Minibinder mutants against a DM13 domain-containing protein

The target was a DM13 domain-containing protein from candidate division MSBL1.

Target sequence, possibly a single domain: MGRGTDSIYTKPDNPTTTPGYWTELTANNEITVSGTATYEYPEKIVIENFTFQGDDREIEIRLADNRVEEAGLLVNVARLINIEHKNYDNAELVLHWPDHLTERDFNHLIIYDVDNREVLGKYKFLPLEE

Starting binder: NLRRKIFMMKLEENVKIFRKKARSWSLEKLIKALELLASYSGALGERIVEVMNTIEDPKIREEAYNFHSDRYEEAGVYMDLLKELIKEKLQ

Predicted starting complex, target first:
């Protein structure tokens, strides 16, 4: 049925409302990536068709608030996965959401280069259309 | 306690790196960064109040409080640094 119809685990602003959010991962000059990340309430992000050409670097996928990233800092909400020396080809990743955080704590998915301390990609979550 | 020591050590390291980068920024970029962090700091303050008033499980509540409180402290340190850099450019 509709995405995000599961019950909520806290007392949110609008009880029983289940938000749906998604973002598309796209390549740029620094990384080769594709895939669609969907927030599946209450506690996971699913990345479908995940293709990633990893180098010999350590990469993290993180959640963040855009104000911090735009200010030139990376203060992540959550680190979802660490990728070391690995490629993916049309994979499905199921990444879990820490239970002390809510969808009000982030608005971007970040691909972060740990060794060089650089954001390689940032992708804004958008609401699912009804 | 160990959690606090690790947090402070990483913050000190990250602040040094940020300071080196931000010294080259224009006054306009410094002011924009400060405005963004002030907005974020306000949102963290609201989340801390919400966490304390709405999370019933004391263990989860403590984890949420610690997370947002650490982010709030971090934001304050970076805002103070930006204010220093802005003052330097205005002299």
């Amino acid at each position: 049925m509709g995405r995000g119809t599961d019950s909520i685990y806290t007392k949110p602003d609008n009880p029983t409302t289940t938000p749906g959010y998604w973002t598309e991962l796209t390549a740029n000059n620094e990384i080769t990536v594709s895939g669609t990340a969907t927030y599946e309430y209450p506690e996971k992000i699913v990345i479908e068709n995940f293709t990633f050409q990893g180098d010999d670097r350590e990469i993290e996928i993180r959640l963040a608030d855009n104000r911090v990233e735009e200010a030139g800092l990376l203060v992540n909400v959550a680190r979802l996965i660490n990728i070391e020396h690995k490629n993916y080809d049309n994979a499905e990743l199921v990444l879990h959401w820490p239970d002390h955080l809510t969808e009000r704590d982030f608005n971007h998915l970040i691909i972060y280069d740990v060794d060089n301390r650089e954001v390689l990609g940032k992708y804004k979550f958008l609401p699912l259309e009804e | 306690n160990l959690r606090r020591k690790i947090f402070m050590m990483k913050l000190e390291e990250n602040v040094k790196i940020f300071r080196k980068k931000a010294r080259s920024w224009s006054l306009e970029k410094l002011i924009k960064a400060l405005e963004l962090l002030a907005s974020y700091s306000g949102a963290l303050g609201e989340r801390i109040v919400e966490v304390m008033n709405t999370i019933e499980d004391p263990k989860i509540r403590e984890e949420a409080y610690n997370f947002h409180s650490d982010r709030y402290e971090e934001a304050g340190v970076y805002m103070d640094l930006l204010k220093e850099l802005i003052k330097e450019k205005l002299q």

All structures and outcomes here were computed, and none was measured in an assay.

The first mutant carried the binder replacements F67Y and Y78I, both in helix 3. As I read the prediction, the pair was a non-event for binding. Y67 still lay against target H100 and L101 but no longer reached V77, while I78 kept the tyrosine's contact with target L73. Elsewhere, binder F18 and L37 left L73, and binder R47 settled against target R104. Position 78 seemed able to manage without a ring. The starting design remained the incumbent.

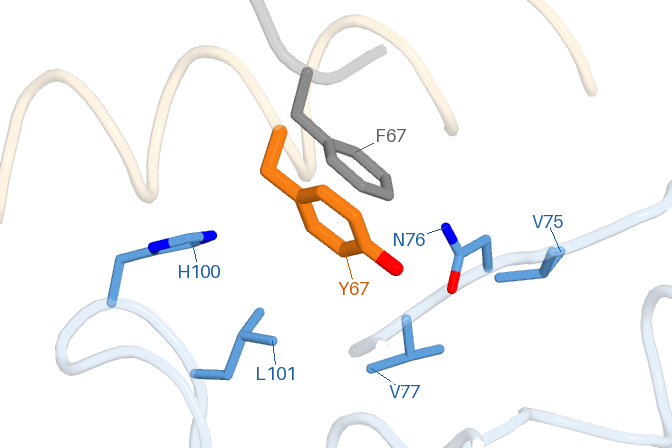
F67Y near target V75, N76, V77, H100 and L101, with the old side chain gray, the new one orange and target residues blue. Dashes in these pictures mark polar contacts in a single prediction; the text goes by what most predictions agree on, which may be fewer bonds.

Next came Y40P and E50D in helix 2. For predicted binding, they were harmful. Y40 had rested on target D65, R67 and V68, and E50 had formed a salt bridge with target R104. The mutant could not be placed reliably. Proline can break a helix and aspartate has less reach than glutamate, so either could have been responsible.

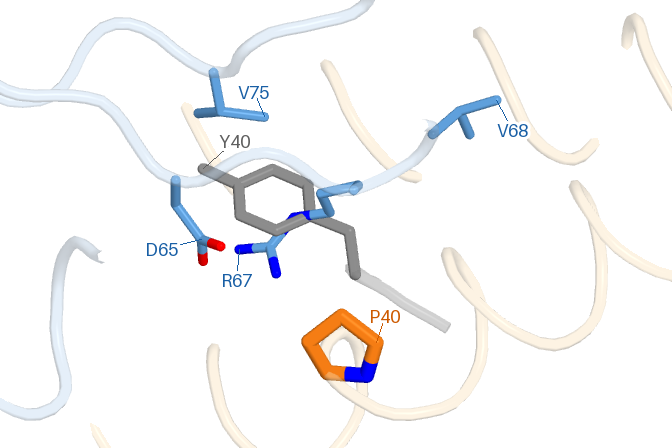
Y40P with target D65, R67, V68 and V75.

After S39D in helix 2 and Y78R in helix 3, the computed affinity was lower. S39 had hydrogen-bonded to target R67, and Y78 had leaned on target L73. No dependable pose emerged to show the new contacts. A charged arginine beside that leucine was a plausible mismatch, though its effect was not separated from that of S39D.

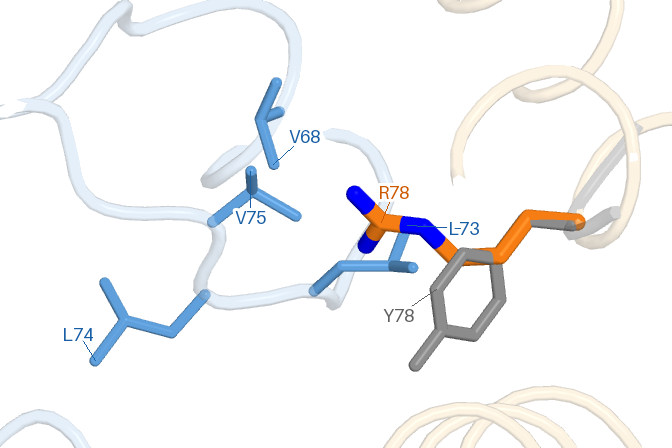
Y78R, with the mutant laid onto the earlier pose, beside target V68, L73, L74 and V75.

The modelled interaction of the Y40F and R47T mutant lost strength against the incumbent. Binder R47, in helix 2, had made a hydrogen bond to target T102 and a salt bridge to target D105, despite the nearby positive charge of target R104. Threonine could not supply that bridge, and F40 lacked the hydroxyl of a ring that had sat by target D65 and R67. The mutant's placement was uncertain, so both explanations remained inferences.

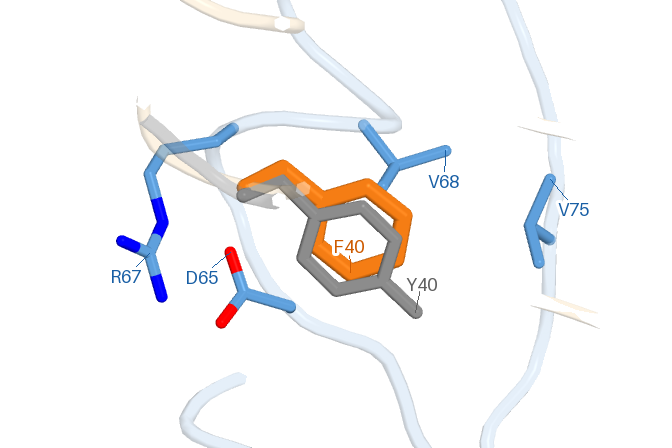
Y40F, overlaid on the earlier pose, with target D65, R67, V68 and V75.

R47Y with E74M went down as a predicted regression from the incumbent. Binder E74 had only grazed target V75, whereas R47 had been paired with target D105. Losing that charge pair seemed the likelier cause, but there was no trustworthy complex in which to check it.

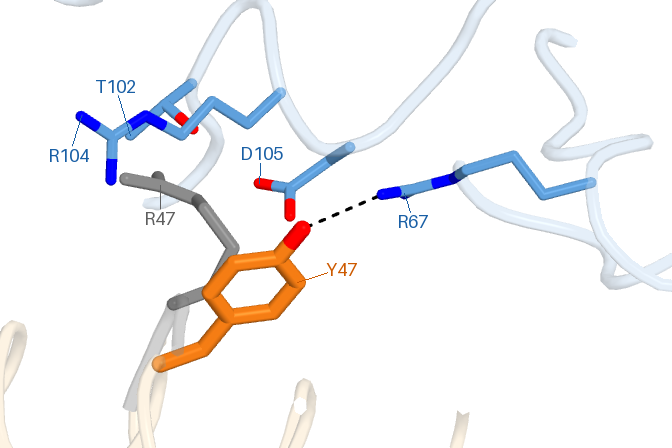
R47Y among target R67, T102, R104 and D105.

For the F67M and H68Y mutant, expected affinity fell. These helix 3 neighbours had done different jobs, with F67 nestled against target V77, H100 and L101 and H68 hydrogen-bonded to target D105. The new arrangement was unresolved. Flexible methionine may have filled the site less well than a ring, or the larger tyrosine may have fitted poorly beside D105.

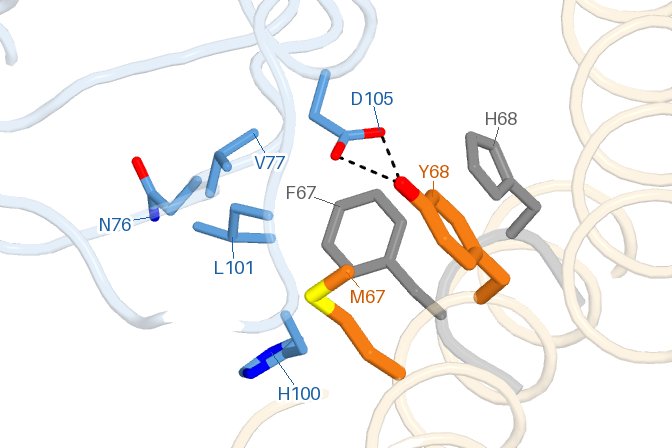
F67M and H68Y with target N76, V77, H100, L101 and D105.

F67M was then combined with L37A, and I read the prediction as a loss for binding. L37, in helix 2, had covered target A71 and L73. Alanine offered much less nonpolar surface there, and position 67 again lacked its ring, so packing may have suffered at either place. This mutant also had no reliable pose, and the starting design stayed on.

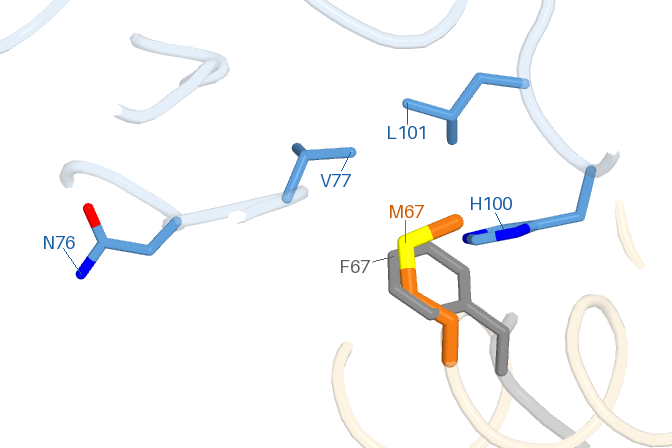
F67M beside target N76, V77, H100 and L101.

The next mutant joined F18Y in helix 1 to F67Y. For predicted binding, this was highly beneficial. F18 had simply touched target L73; Y18 kept that contact, added target G72 and hydrogen-bonded to the backbone of target A71. Y67 again held target H100 and L101 without V77. Since F67Y had appeared in a neutral pair, I suspected the hydroxyl at 18, which could satisfy the loop's backbone while the ring covered the leucine. Neither replacement was tested alone, and both passed into the new incumbent.

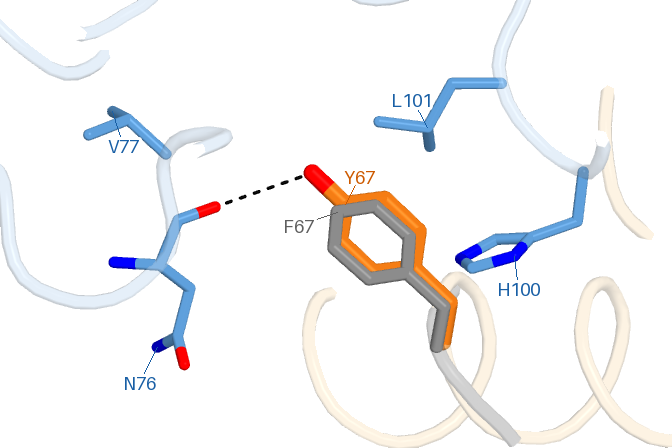
F67Y with target N76, V77, H100 and L101.

After E63I and E74Y in helix 3, the modelled affinity was lower. I63 stayed against target H100 and removed a negative charge near target D99, while position 74 went from brushing target V75 to brushing L73. Binder R71 gained a hydrogen bond to the backbone of target N76, but binder I60 lost its contact with H100. These mixed changes did not clearly explain the decline.

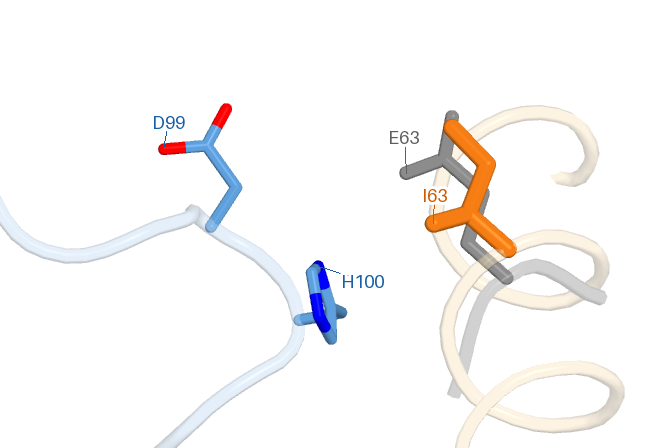
E63I next to target D99 and H100.

The computed interaction of the S24G and S39D mutant kept about the strength of the incumbent. Position 24, in helix 1, made no lasting target contact before or after. D39 exchanged serine's hydrogen bond to target R67 for packing and a salt bridge with the same arginine, apparently an even trade. That cast more suspicion on Y78R in the earlier pair, although the background differed. Neither replacement was kept.

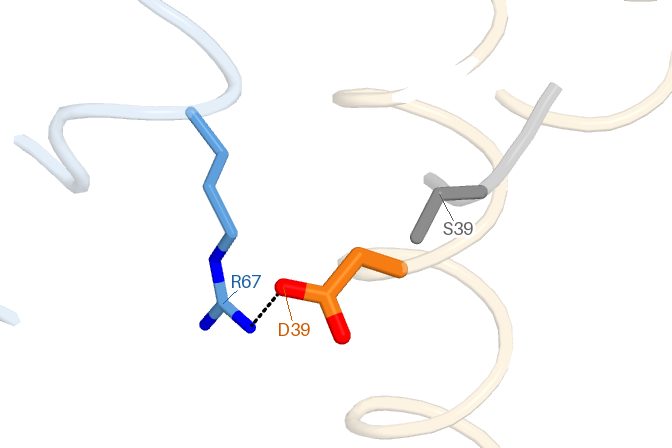
S39D beside target R67.

L36E with E63D was entered as a predicted regression. L36, in helix 2, had lain along target R67, E70 and A71. E36 instead touched target V68 and E70 and hydrogen-bonded to the backbone of E69, E70 and A71, while D63 stayed on target H100. The pose shifted, bringing some new packing but parting binder Y18 from target G72, binder S39 from target R67 and binder Y40 from target D65. The new hydrogen bonds may not have repaid the cost of putting a carboxylate against an acidic loop.

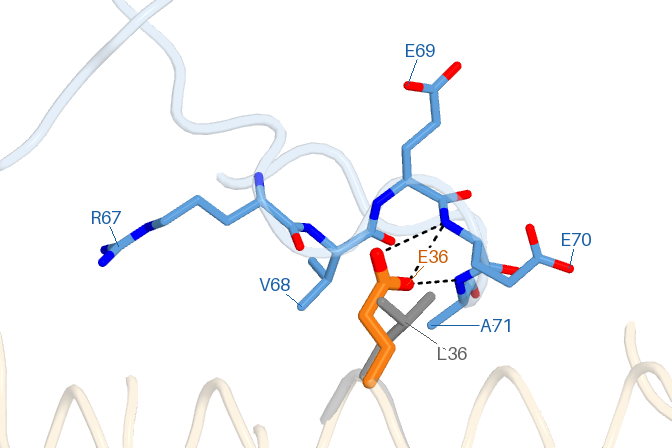
L36E with target R67, V68, E69, E70 and A71, the old binder laid onto the new pose.

For the H68F and R71K mutant, predicted affinity rose. F68 gave up histidine's hydrogen bond to target D105 and rested against that residue instead. R71 had made no steady contact in the incumbent, whereas K71 lay on target V75 and hydrogen-bonded to the backbone of target N76, a plausible fit for a slender chain ending in an amine. Binder W25, L36 and Y67 picked up target A71, V68 and V77, respectively, while some contacts with target D65 and R67 lapsed. The credit could not be divided, and both replacements joined the incumbent.

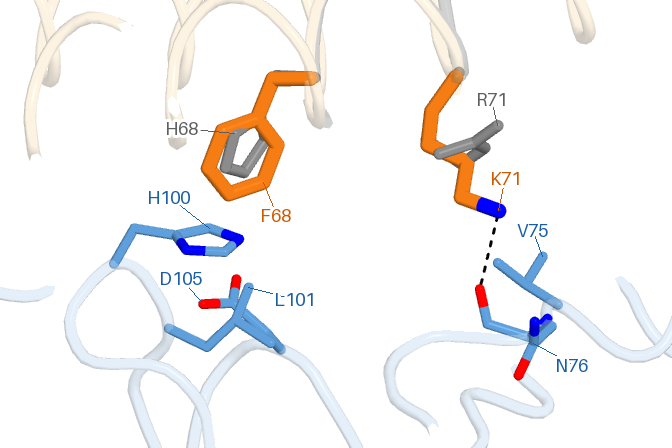
H68F and R71K with target V75, N76, H100, L101 and D105, the old binder overlaid on the new pose.

I17L and K71S followed. By my reading of the prediction, they were a large loss for binding. Position 17, in helix 1, only skimmed target R117 with either side chain. S71 lost the lysine's packing on target V75 and its bond to N76, which it now scarcely reached. Binder W25 also left target A71 and G72, while the older contacts with target D65 and R67 returned. Serine's short reach seemed the likelier cause.

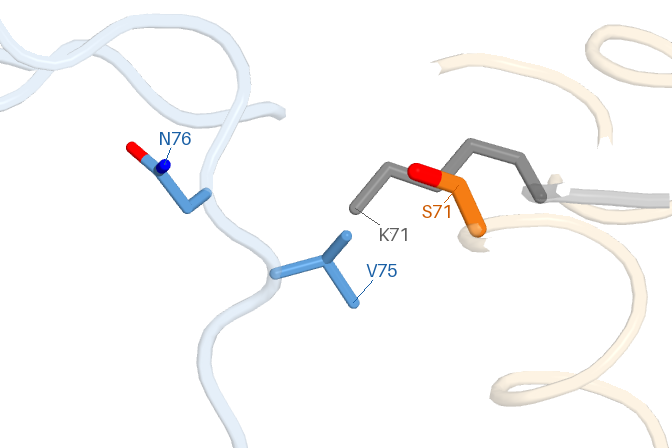
K71S near target V75 and N76.

For modelled binding, E63R with A64Y was very harmful. R63 traded contact with target H100 for a salt bridge to target D99. Where A64 had hardly met H100, Y64 pressed against both residues and hydrogen-bonded to the D99 backbone. However, the binder shifted, and its W25 and L36 lost their contacts with target A71, G72 and V68 as the older D65 and R67 contacts reappeared. The added bulk on helix 3 may have bought local contacts at the expense of the overall fit.

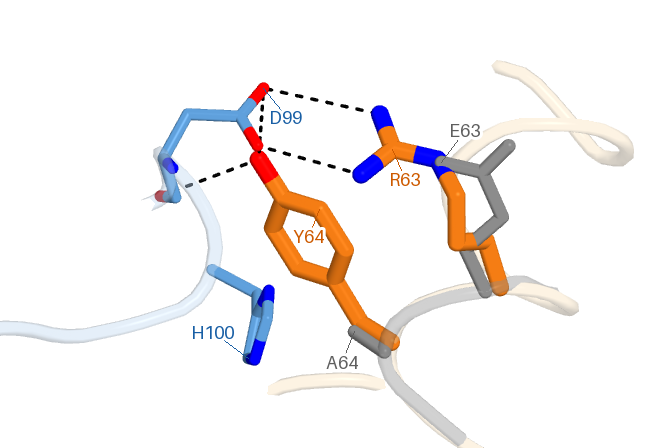
A64Y and E63R with target D99 and H100, the old binder laid onto the new pose.

After R47N and the reversion Y67F, expected affinity was far lower. Neutral asparagine could not replace R47's salt bridge with target D105, and the reversion took the hydroxyl from a ring seated on target V77, H100 and L101. With no credible pose for the mutant, I could not tell which mattered more.

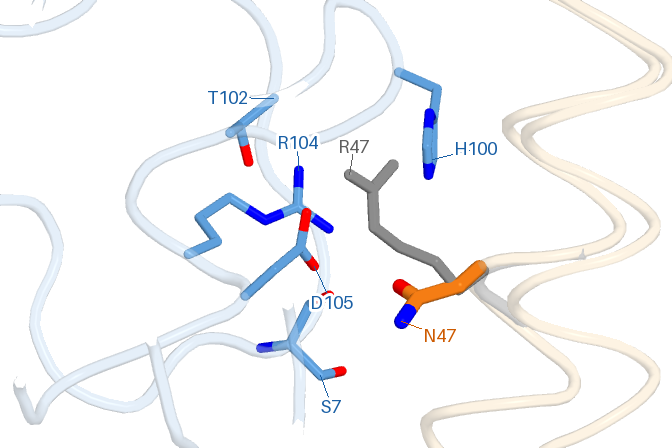
R47N, superposed on the earlier pose, with target S7, H100, T102, R104 and D105.

The predicted interaction of the L36V and R47K mutant lost a great deal of strength against the incumbent. V36 kept target V68 but no longer reached E70, and binder Y18 and W25 both lost target G72. K47 retained the salt bridge to target D105 and still sat near target R104. Preserving the charge was therefore not enough in this pair. The shorter, beta-branched valine may have loosened the fit to the loop, or arginine's broad guanidinium group may have mattered in itself.

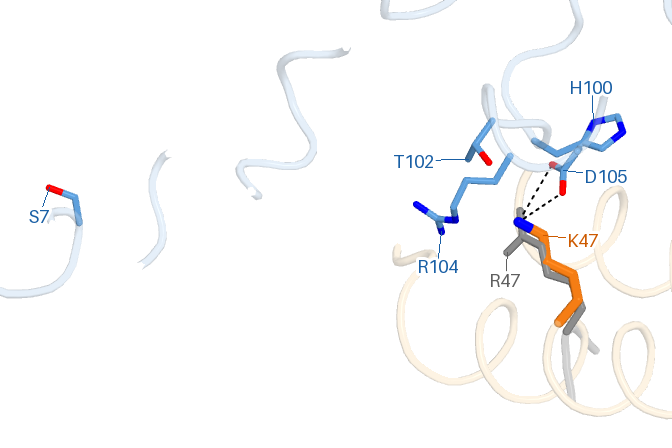
R47K among target S7, H100, T102, R104 and D105.

E13R with R47Q went down as a large computed regression. Binder E13, in helix 1, had formed a salt bridge with target R117, as binder R47 had with target D105. The mutant could not be positioned with confidence, but R13 would be expected to repel R117, and glutamine had no charge to offer D105. The incumbent was unchanged.

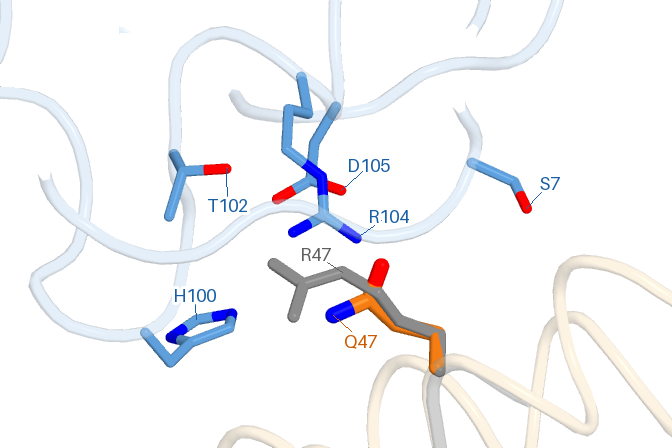
R47Q, laid onto the earlier pose, with target S7, H100, T102, R104 and D105.

The best design overall carried F18Y, F67Y, H68F and R71K. It was predicted to bind far better than the start, and its interface was modelled with confidence.

Final binder: NLRRKIFMMKLEENVKIYRKKARSWSLEKLIKALELLASYSGALGERIVEVMNTIEDPKIREEAYNYFSDKYEEAGVYMDLLKELIKEKLQ

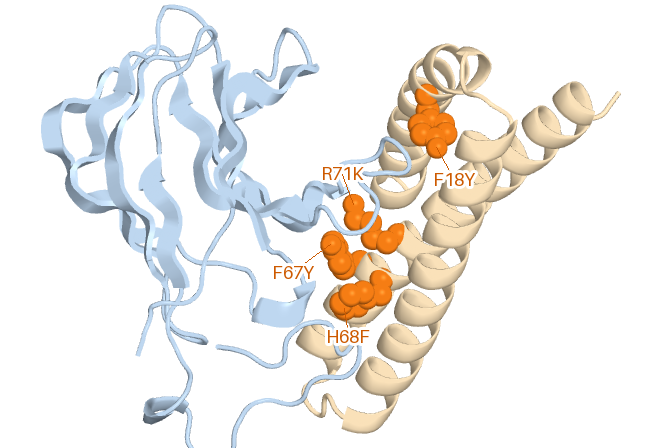
The whole final complex, with the target pale blue, the binder pale orange and side chains that differ from the start as orange spheres.

The predictions favored a binder that covered the target stretch from V68 to L73 with nonpolar surface, supplied by binder W25, A33, L36, L37, Y40 and Y78, plus a tyrosine at 18 able to bond to the backbone of target A71. On helix 3 they favored aromatic rings at 67 and 68, against target V77, H100, L101 and D105, and a lysine at 71 that crossed target V75 to the N76 backbone. Around this core, binder E13, R47 and E50 complemented the charges of target R117, D105 and R104, respectively. Every mutant that replaced R47 fared worse, although each carried a second replacement.

With the same caution about pairs, the predictions argued against proline at binder position 40, smaller side chains at 36, 37 or 71, an acid at 36, methionine at 67, arginine at 13 or 78, and extra bulk at 63 and 64. New hydrogen bonds and salt bridges did not improve predicted binding when they came with a shift in the binder's pose.